An isoleucine on a helix of Gp74, a Klumppvirus protein, offers a nonpolar foothold among charged and polar neighbours. A nanobody is modelled against this site, and each round applies replacements to the working design, the best so far. All structures and effects are computed, and none comes from experiment.

Target sequence: MMTYKEYEIMQINMLANLPYTRIRHINKSHSENKSHLCVNCGAELTKFYYSTASYKVNIPFKIVYTDTFLYLAVCSDTKGCYQRYCERIDNNVNG

Starting nanobody: QVQLQESGGGLVQAGGSLRLSCAASGRTSSINTMAWFRQTPGKEREFVAAIYWSNGGTLYADSVKGRLTISRGNAKNTVSLQMNVLKPDDTAVYYCAAALEGNFFVFQYWGQGTQVTVSS

This is the structural model for those sequences.
């Protein structure tokens, strides 16, 4: 299991080498009508609510748009992201 | 908009030292983190070191720990990279970068780079 500092550096290197065109910062007050998962910890960043037929932001995140019209989403809070990553790894060992 | 200008690169013998400097200008009030990266031809950029503006905390790549030191410069909105005990493997273009919004992982602004060449 990698340390928090290794996790930070891995994400820094990944993002520094993406040919991105723009970044959007999404907090809980924003509307975001799509499913998004964090590429690093796998958390559901938005959840669908049938009553409103819409998604709501569950975890604040950033959307990084690449020059190929693909995008990725990452948690804004690095410590929370790392904690969820570690819990996912521990659960996989037990599951 | 933020502009970054590196200085201090050059040619040095192995075991020698250099001090790089980076000055930020423009809308600098939103800068949260400044960092150094390096790159050799044909390879991806490699993180070297970062300093967090709010508390002065630092982060180093394992390959440079103990030899390179990032610090805030004497001038406003500057950072320095003190490079000691340089090795030929440290030869690269060194880039200054700045991140906004308090997140270490997104460096939106980059300098033009300064060449560091370490001869054996």

Numbering runs sequentially along each chain, without an antibody scheme. The isoleucine is the target's Ile12. The binder's framework covers it along with Ile9 and Ala16, while CDR3 reaches the target's Tyr20 and Ile23.

## Round 1

The binder receives leucine 59 to tryptophan and phenylalanine 105 to serine. Leu59, in CDR2, rests on the target's Lys5 and Ile9; Phe105, in CDR3, on Glu8, Gln11, Ile12 and Thr78. The mutant is classed as affinity-reducing in prediction. No reliable pose emerges, and the two effects cannot be separated.

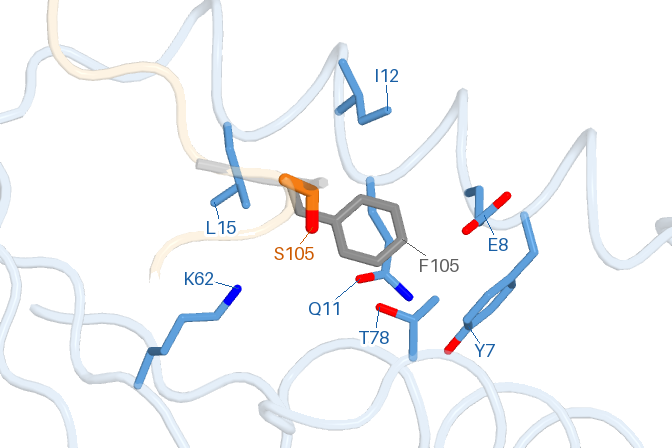
Phenylalanine 105 to serine near the target's Glu8, Gln11 and Ile12, with the old side chain gray, the new orange and target residues blue. Only one of the repeated predictions is pictured each time, with dashes for its possible hydrogen bonds; the discussion ignores those that don't recur across predictions.

## Round 2

The replacements are tyrosine 52 to glycine, leucine 59 to phenylalanine, phenylalanine 104 to arginine and phenylalanine 107 to aspartate. The three original aromatics only graze the target: Tyr52 at Glu8, both phenylalanines at Ile12, and Phe107 also at Tyr20. The computed verdict is strongly detrimental. The complex is unresolved, though two charges beside Ile12 are a plausible burden.

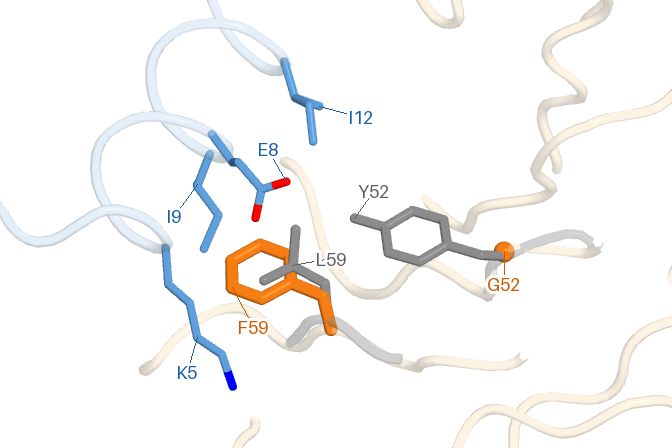
Leucine 59 to phenylalanine and tyrosine 52 to glycine, overlaid on the earlier pose near the target's Lys5, Glu8 and Ile9.

## Round 3

Phenylalanine 105 to threonine removes the ring lying across the target's Glu8, Gln11, Ile12 and Thr78. In this binder, the replacement boosts predicted binding and is kept. Thr105 touches only Ile12, but the binder's Tyr52 now hydrogen-bonds to Glu8, Leu59 reaches Glu8 too, and the backbone of Phe107 bonds to Tyr20. The smaller side chain probably lets its neighbours settle closer.

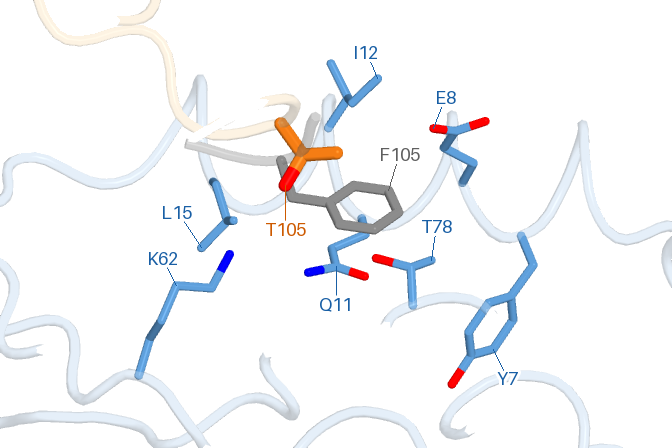
Phenylalanine 105 to threonine beside the target's Glu8, Gln11, Ile12 and Thr78.

## Round 4

Asparagine 103 to serine shortens a CDR3 residue lying against the target's His25. The mutant is predicted to be affinity-neutral and is not adopted. Ser103 makes no lasting contact, suggesting that the asparagine contributes little.

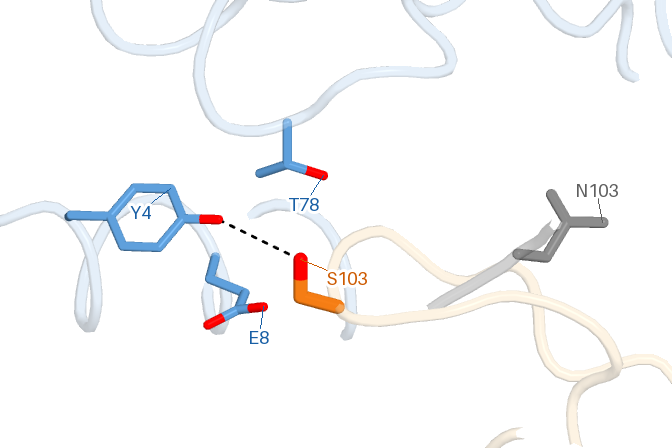
Asparagine 103 to serine, with the old binder overlaid on the new pose near the target's Tyr4, Glu8 and Thr78.

## Round 5

This round combines tyrosine 52 to tryptophan, leucine 59 to glutamine, asparagine 103 to tyrosine and threonine 105 to asparagine. The old residues meet, respectively, the target's Glu8, its Lys5–Glu8–Ile9 patch, His25 and Ile12. The modelled verdict is detrimental. The pose is uncertain; polar amides may suit the two isoleucines poorly.

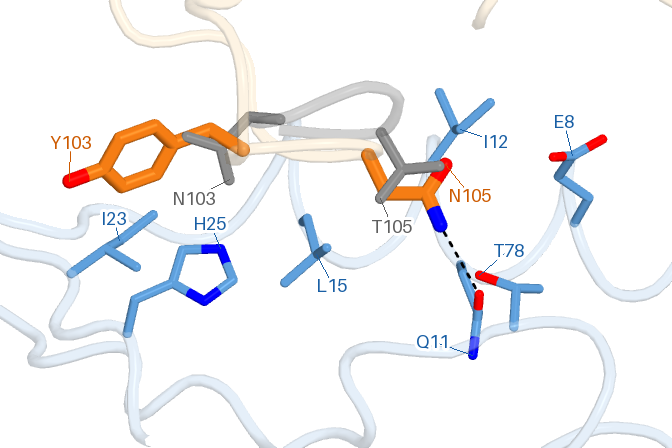
Threonine 105 to asparagine and asparagine 103 to tyrosine near the target's Ile12, Ile23 and His25.

## Round 6

Glycine 102 to tyrosine adds a ring where CDR3 just brushes the target's His25. The replacement does not appreciably alter predicted binding, and glycine stays. The ring finds no steady partner, which probably explains the indifference.

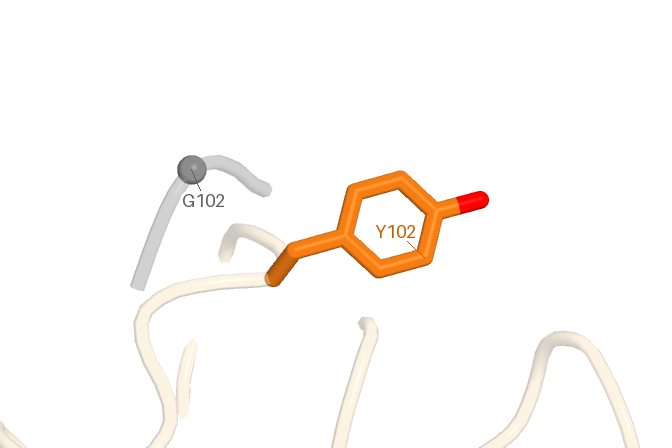
Glycine 102 to tyrosine, with the old binder overlaid on the new pose and no target residue close enough to draw.

## Round 7

Leucine 59 to proline accompanies glycine 102 to phenylalanine, asparagine 103 to serine and threonine 105 to isoleucine. Positions 59 and 105 contact the target's helix, and the other two lie by His25. The mutant is classed as strongly affinity-reducing in the model. No dependable pose forms. Proline could distort the binder's strand, but its effect is not isolated.

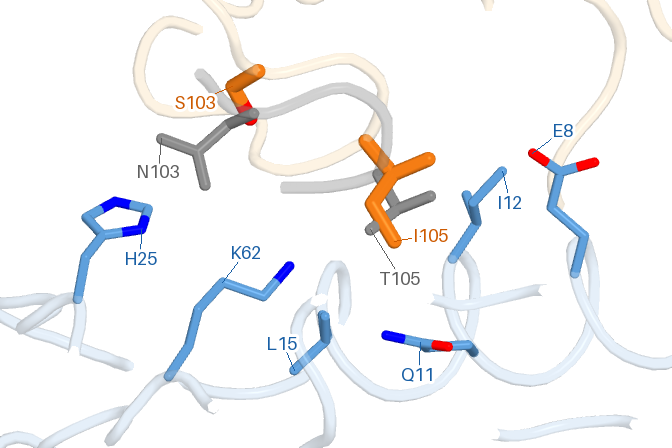
Threonine 105 to isoleucine and asparagine 103 to serine, overlaid on the earlier pose near the target's Ile12 and His25.

## Round 8

The replacements are tyrosine 52 to tryptophan, glycine 102 to aspartate, asparagine 103 to arginine and phenylalanine 107 to glutamate. Tyr52 bonds to the target's Glu8, the middle pair adjoin His25, and Phe107 meets Ile12 and Tyr20. The predicted verdict is severely detrimental. The binder cannot be placed with confidence, perhaps because CDR3 acquires three charges at once.

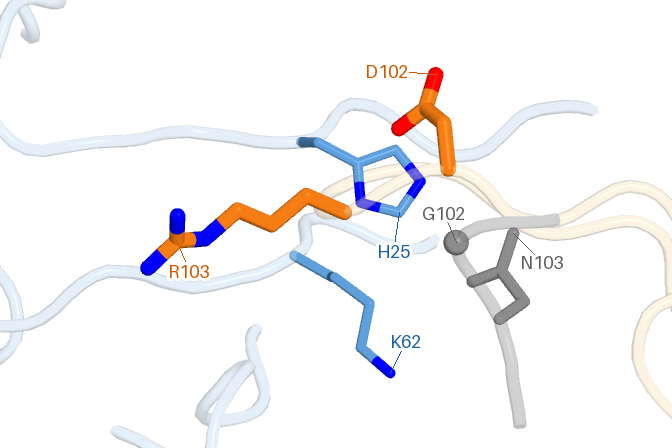
Asparagine 103 to arginine and glycine 102 to aspartate, overlaid on the earlier pose near the target's His25 and Lys62.

## Round 9

Serine 54 to proline alters a CDR2 residue with no regular target contact, while threonine 105 to phenylalanine restores the ring at the target's Ile12. Together they sharply reduce predicted binding. No clear pose remains. The reversion presumably forfeits the gain of round 3, and proline may also strain CDR2.

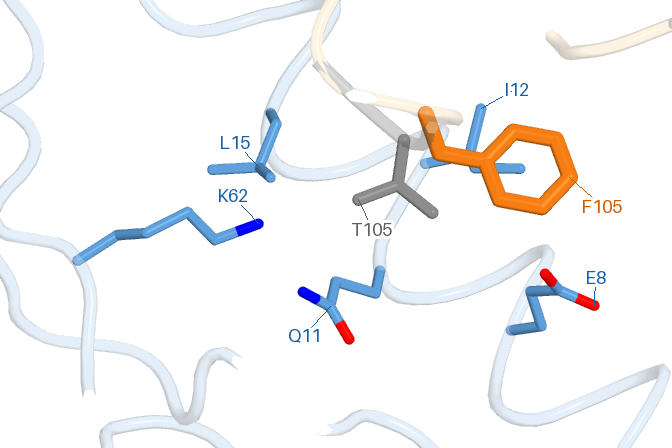
Threonine 105 to phenylalanine, overlaid on the earlier pose near the target's Glu8, Gln11 and Ile12.

## Round 10

Leucine 59 to isoleucine moves a branch point in the side chain covering the target's Lys5, Glu8 and Ile9. The computed classification is affinity-reducing. Ile59 touches the same residues, so contacts do not explain the loss; branching nearer the backbone may fit less well.

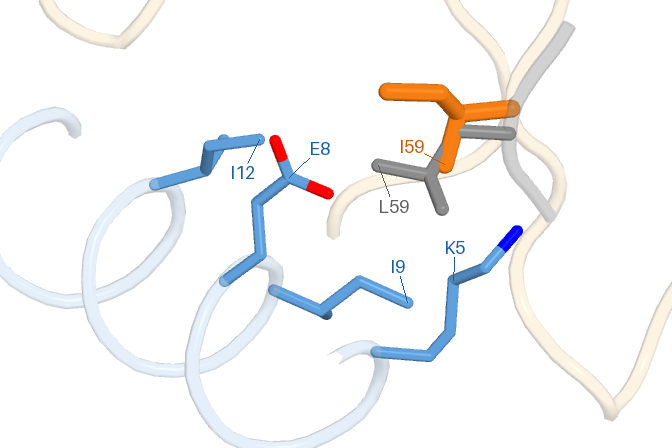
Leucine 59 to isoleucine against the target's Lys5, Glu8 and Ile9.

## Round 11

Glycine 102 to leucine is paired with valine 106 to isoleucine. Gly102 skims the target's His25, and Val106 now sits on Tyr20 and Ile23. The predicted verdict is beneficial, and both enter the working design. Leu102 lies against His25 and makes a backbone hydrogen bond to the target's Lys62, while Ile106 adds Leu15 to its partners. Fuller nonpolar packing is the likely reason, though the share of each is unknown.

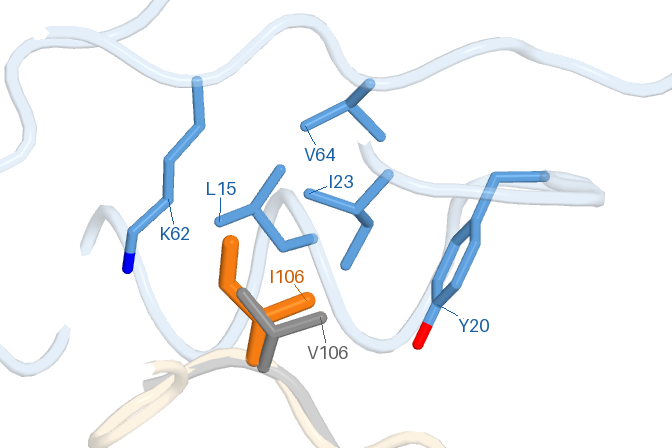
Valine 106 to isoleucine among the target's Leu15, Tyr20 and Ile23.

## Round 12

Tyrosine 52 to leucine removes the hydroxyl bonded to the target's Glu8. In this binder, it reduces predicted binding. Leu52 loses touch with the target, and the binder's Leu102, Thr105 and Ile106 slip from His25, Ile12 and Tyr20. New CDR3 contacts, including a bond from Glu101 to the target's His25, apparently do not compensate.

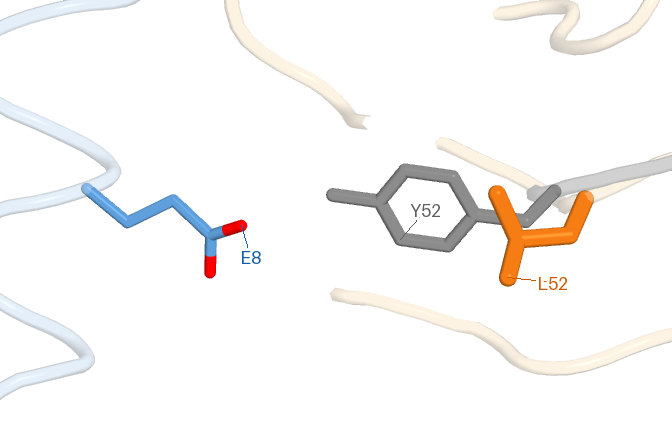
Tyrosine 52 to leucine near the target's Glu8.

## Round 13

Tyrosine 52 to glutamate joins phenylalanine 107 to tyrosine. Tyr52 bonds to the target's Glu8, and the backbone of Phe107 to Tyr20. The mutant is classed as affinity-neutral in prediction and set aside. Tyr107 keeps the backbone bond, while Glu52 has no steady contact. As in round 12, the binder's Glu101 gains His25 while Leu102 and Thr105 lose packing, so those shifts and the lost Glu8 bond need not be costly.

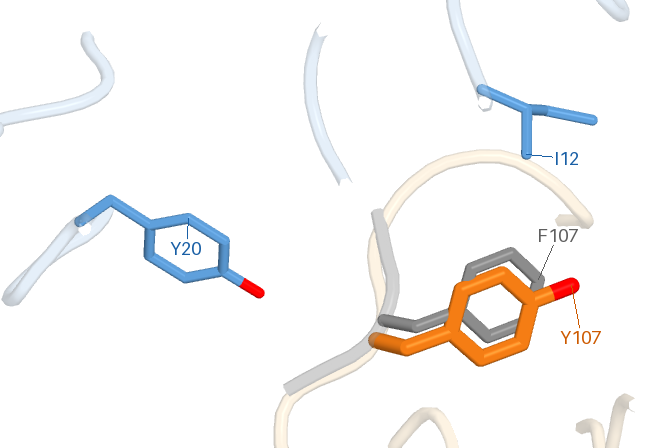
Phenylalanine 107 to tyrosine beside the target's Ile12 and Tyr20.

## Round 14

Asparagine 103 to arginine introduces a positive charge where the binder lightly touches the target's Ile23, His25 and Lys62. The computed verdict is detrimental. Arg103 holds no stable contact, and neighbouring Leu102 leaves His25. Repulsion from the target's Lys62 is a reasonable inference.

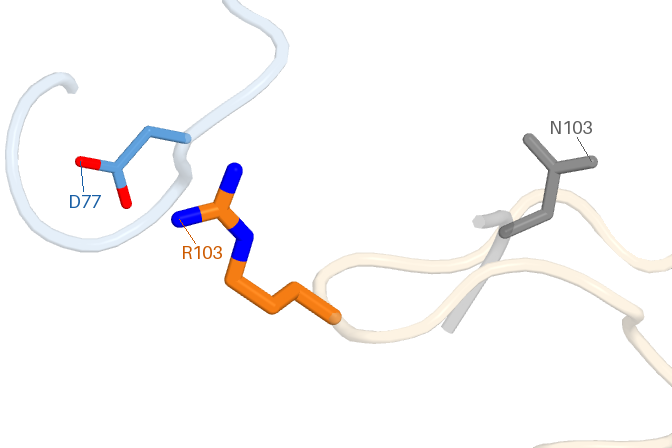
Asparagine 103 to arginine, with the old binder overlaid on the new pose near the target's Asp77.

## Round 15

The binder takes leucine 59 to glycine, leucine 102 to phenylalanine, asparagine 103 to serine and phenylalanine 104 to arginine. Leu59 covers the target's helix, Leu102 engages His25 and Lys62, and the other two graze Lys62. The combination greatly reduces predicted binding. No trustworthy pose results; lost helix packing and a cation near Lys62 are both suspects.

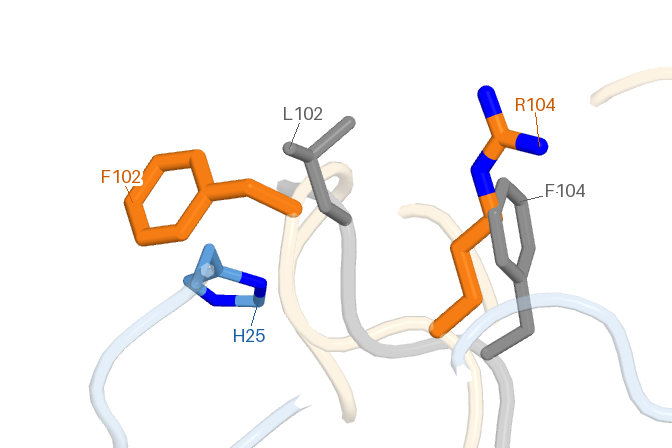
Leucine 102 to phenylalanine and phenylalanine 104 to arginine, overlaid on the earlier pose near the target's His25.

## Round 16

The replacements are leucine 102 to tyrosine, asparagine 103 to arginine, threonine 105 to phenylalanine and valine 106 in place of isoleucine. The first two old residues face the target's His25 and Lys62, Thr105 meets Ile12, and Ile106 spans Leu15, Tyr20 and Ile23. The mutant is predicted to be strongly affinity-reducing. Tyr102 disengages, Arg103 drifts toward the target's Ser76 and Thr78, Phe105 meets Glu8 and Ile12, and Val106 retains only Ile23. The binder's Phe104 takes over His25 and Lys62, and Tyr52 releases Glu8. Undoing earlier gains probably contributes.

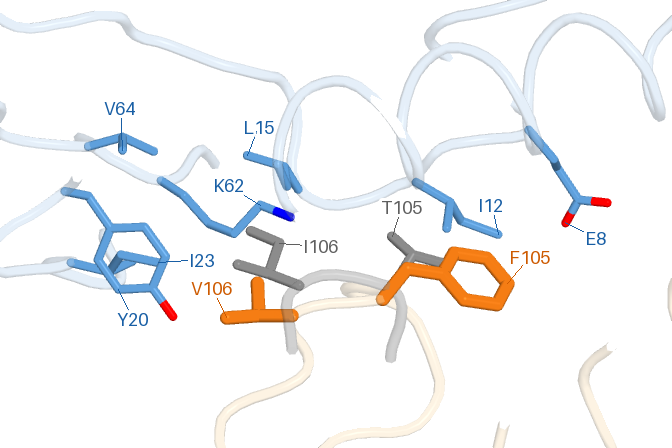
Isoleucine 106 to valine and threonine 105 to phenylalanine near the target's Ile12, Leu15, Tyr20 and Ile23.

## Round 17

Phenylalanine 104 to glutamine exchanges a ring that only skirts the target's Lys62. The modelled verdict is inconsequential, and the working design stands. Gln104 brushes Lys62 and Ser76, and the binder's Ile106 gains contact with Lys62. The ring appears dispensable.

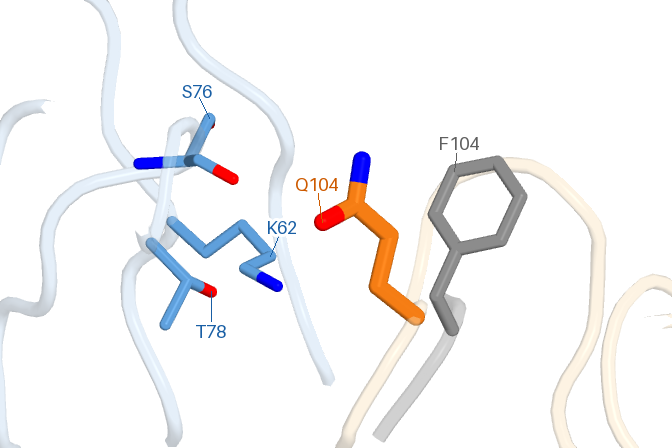
Phenylalanine 104 to glutamine near the target's Lys62, Ser76 and Thr78.

## Round 18

This round combines tyrosine 52 to glutamate, asparagine 103 to aspartate, phenylalanine 104 to serine and phenylalanine 107 to tyrosine. Positions 52 and 107 bond to the target's Glu8 and Tyr20, while 103 and 104 lie loosely by Lys62. In this binder, the set boosts predicted binding, and all four are carried forward.

Asp103 hydrogen-bonds to the target's His25 and forms a salt bridge with Lys62. Ser104 bonds to Thr78, Tyr107 lies on Ile12 while keeping its backbone bond, and Glu52 remains unengaged. Because the replacements at 52 and 107 were jointly neutral in round 13, the new polar pairings at 103 and 104 are the likelier source of the gain.

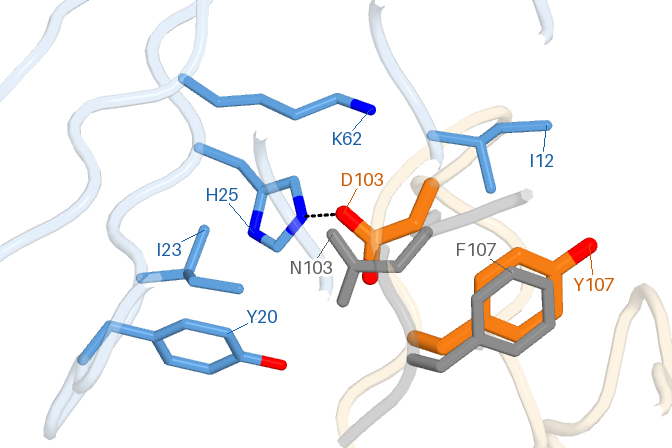
Asparagine 103 to aspartate and phenylalanine 107 to tyrosine near the target's Ile12, Tyr20, His25 and Lys62.

## Round 19

Tyrosine 107 to isoleucine removes the ring from the target's Ile12, at a position whose backbone bonds to Tyr20. The computed classification is strongly affinity-reducing. The backbone bond survives, but the Ile12 contact goes, the binder's Leu102 and Asp103 lose His25, and Gln108 leaves Ile23. The ring seems to brace the whole loop.

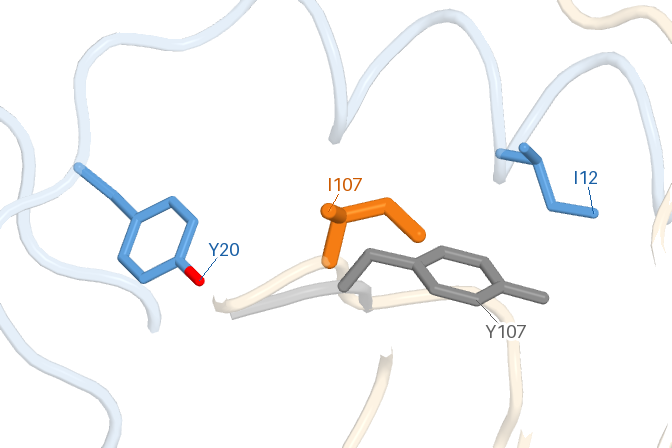
Tyrosine 107 to isoleucine beside the target's Ile12 and Tyr20.

## What the target asks of a binder

The best design is that of round 18, which retains the replacements of rounds 3 and 11. Its predicted binding is far better than that of the start, and its interface is modelled with moderate confidence.

Final nanobody: QVQLQESGGGLVQAGGSLRLSCAASGRTSSINTMAWFRQTPGKEREFVAAIEWSNGGTLYADSVKGRLTISRGNAKNTVSLQMNVLKPDDTAVYYCAAALELDSTIYQYWGQGTQVTVSS

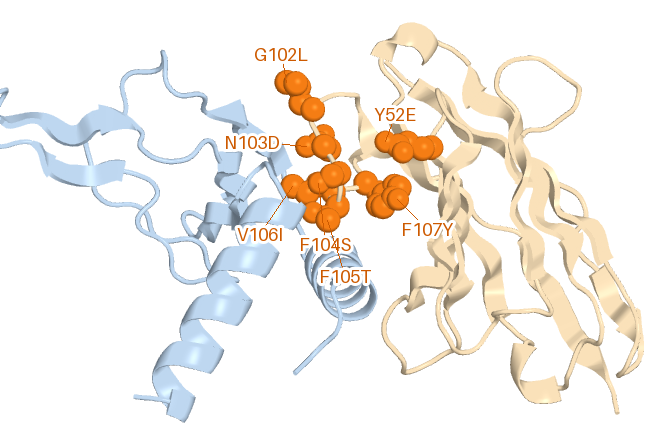
The final complex, with the target pale blue, the binder pale orange and side chains that differ from the start as orange spheres.

The predictions favor a nonpolar cover for the target's Ile9, Ile12 and Ala16. The binder's Phe37, Phe47 and Trp110 supply it, with hydrogen bonds from Arg45 and Phe47 to the same helix, although these framework positions were never varied. Leucine is preferred at binder position 59, a compact threonine at 105 and an aromatic ring at 107.

Beyond that cover, the predictions favor two pairs, each tested only in combination. Leucine at 102 and isoleucine at 106 pack against the target's His25 and its Leu15–Tyr20–Ile23 cluster. Aspartate at 103 and serine at 104 answer the target's His25, Lys62 and Thr78. They argue against arginine at 103, phenylalanine at 105, leucine at 52, and isoleucine at 59 or 107.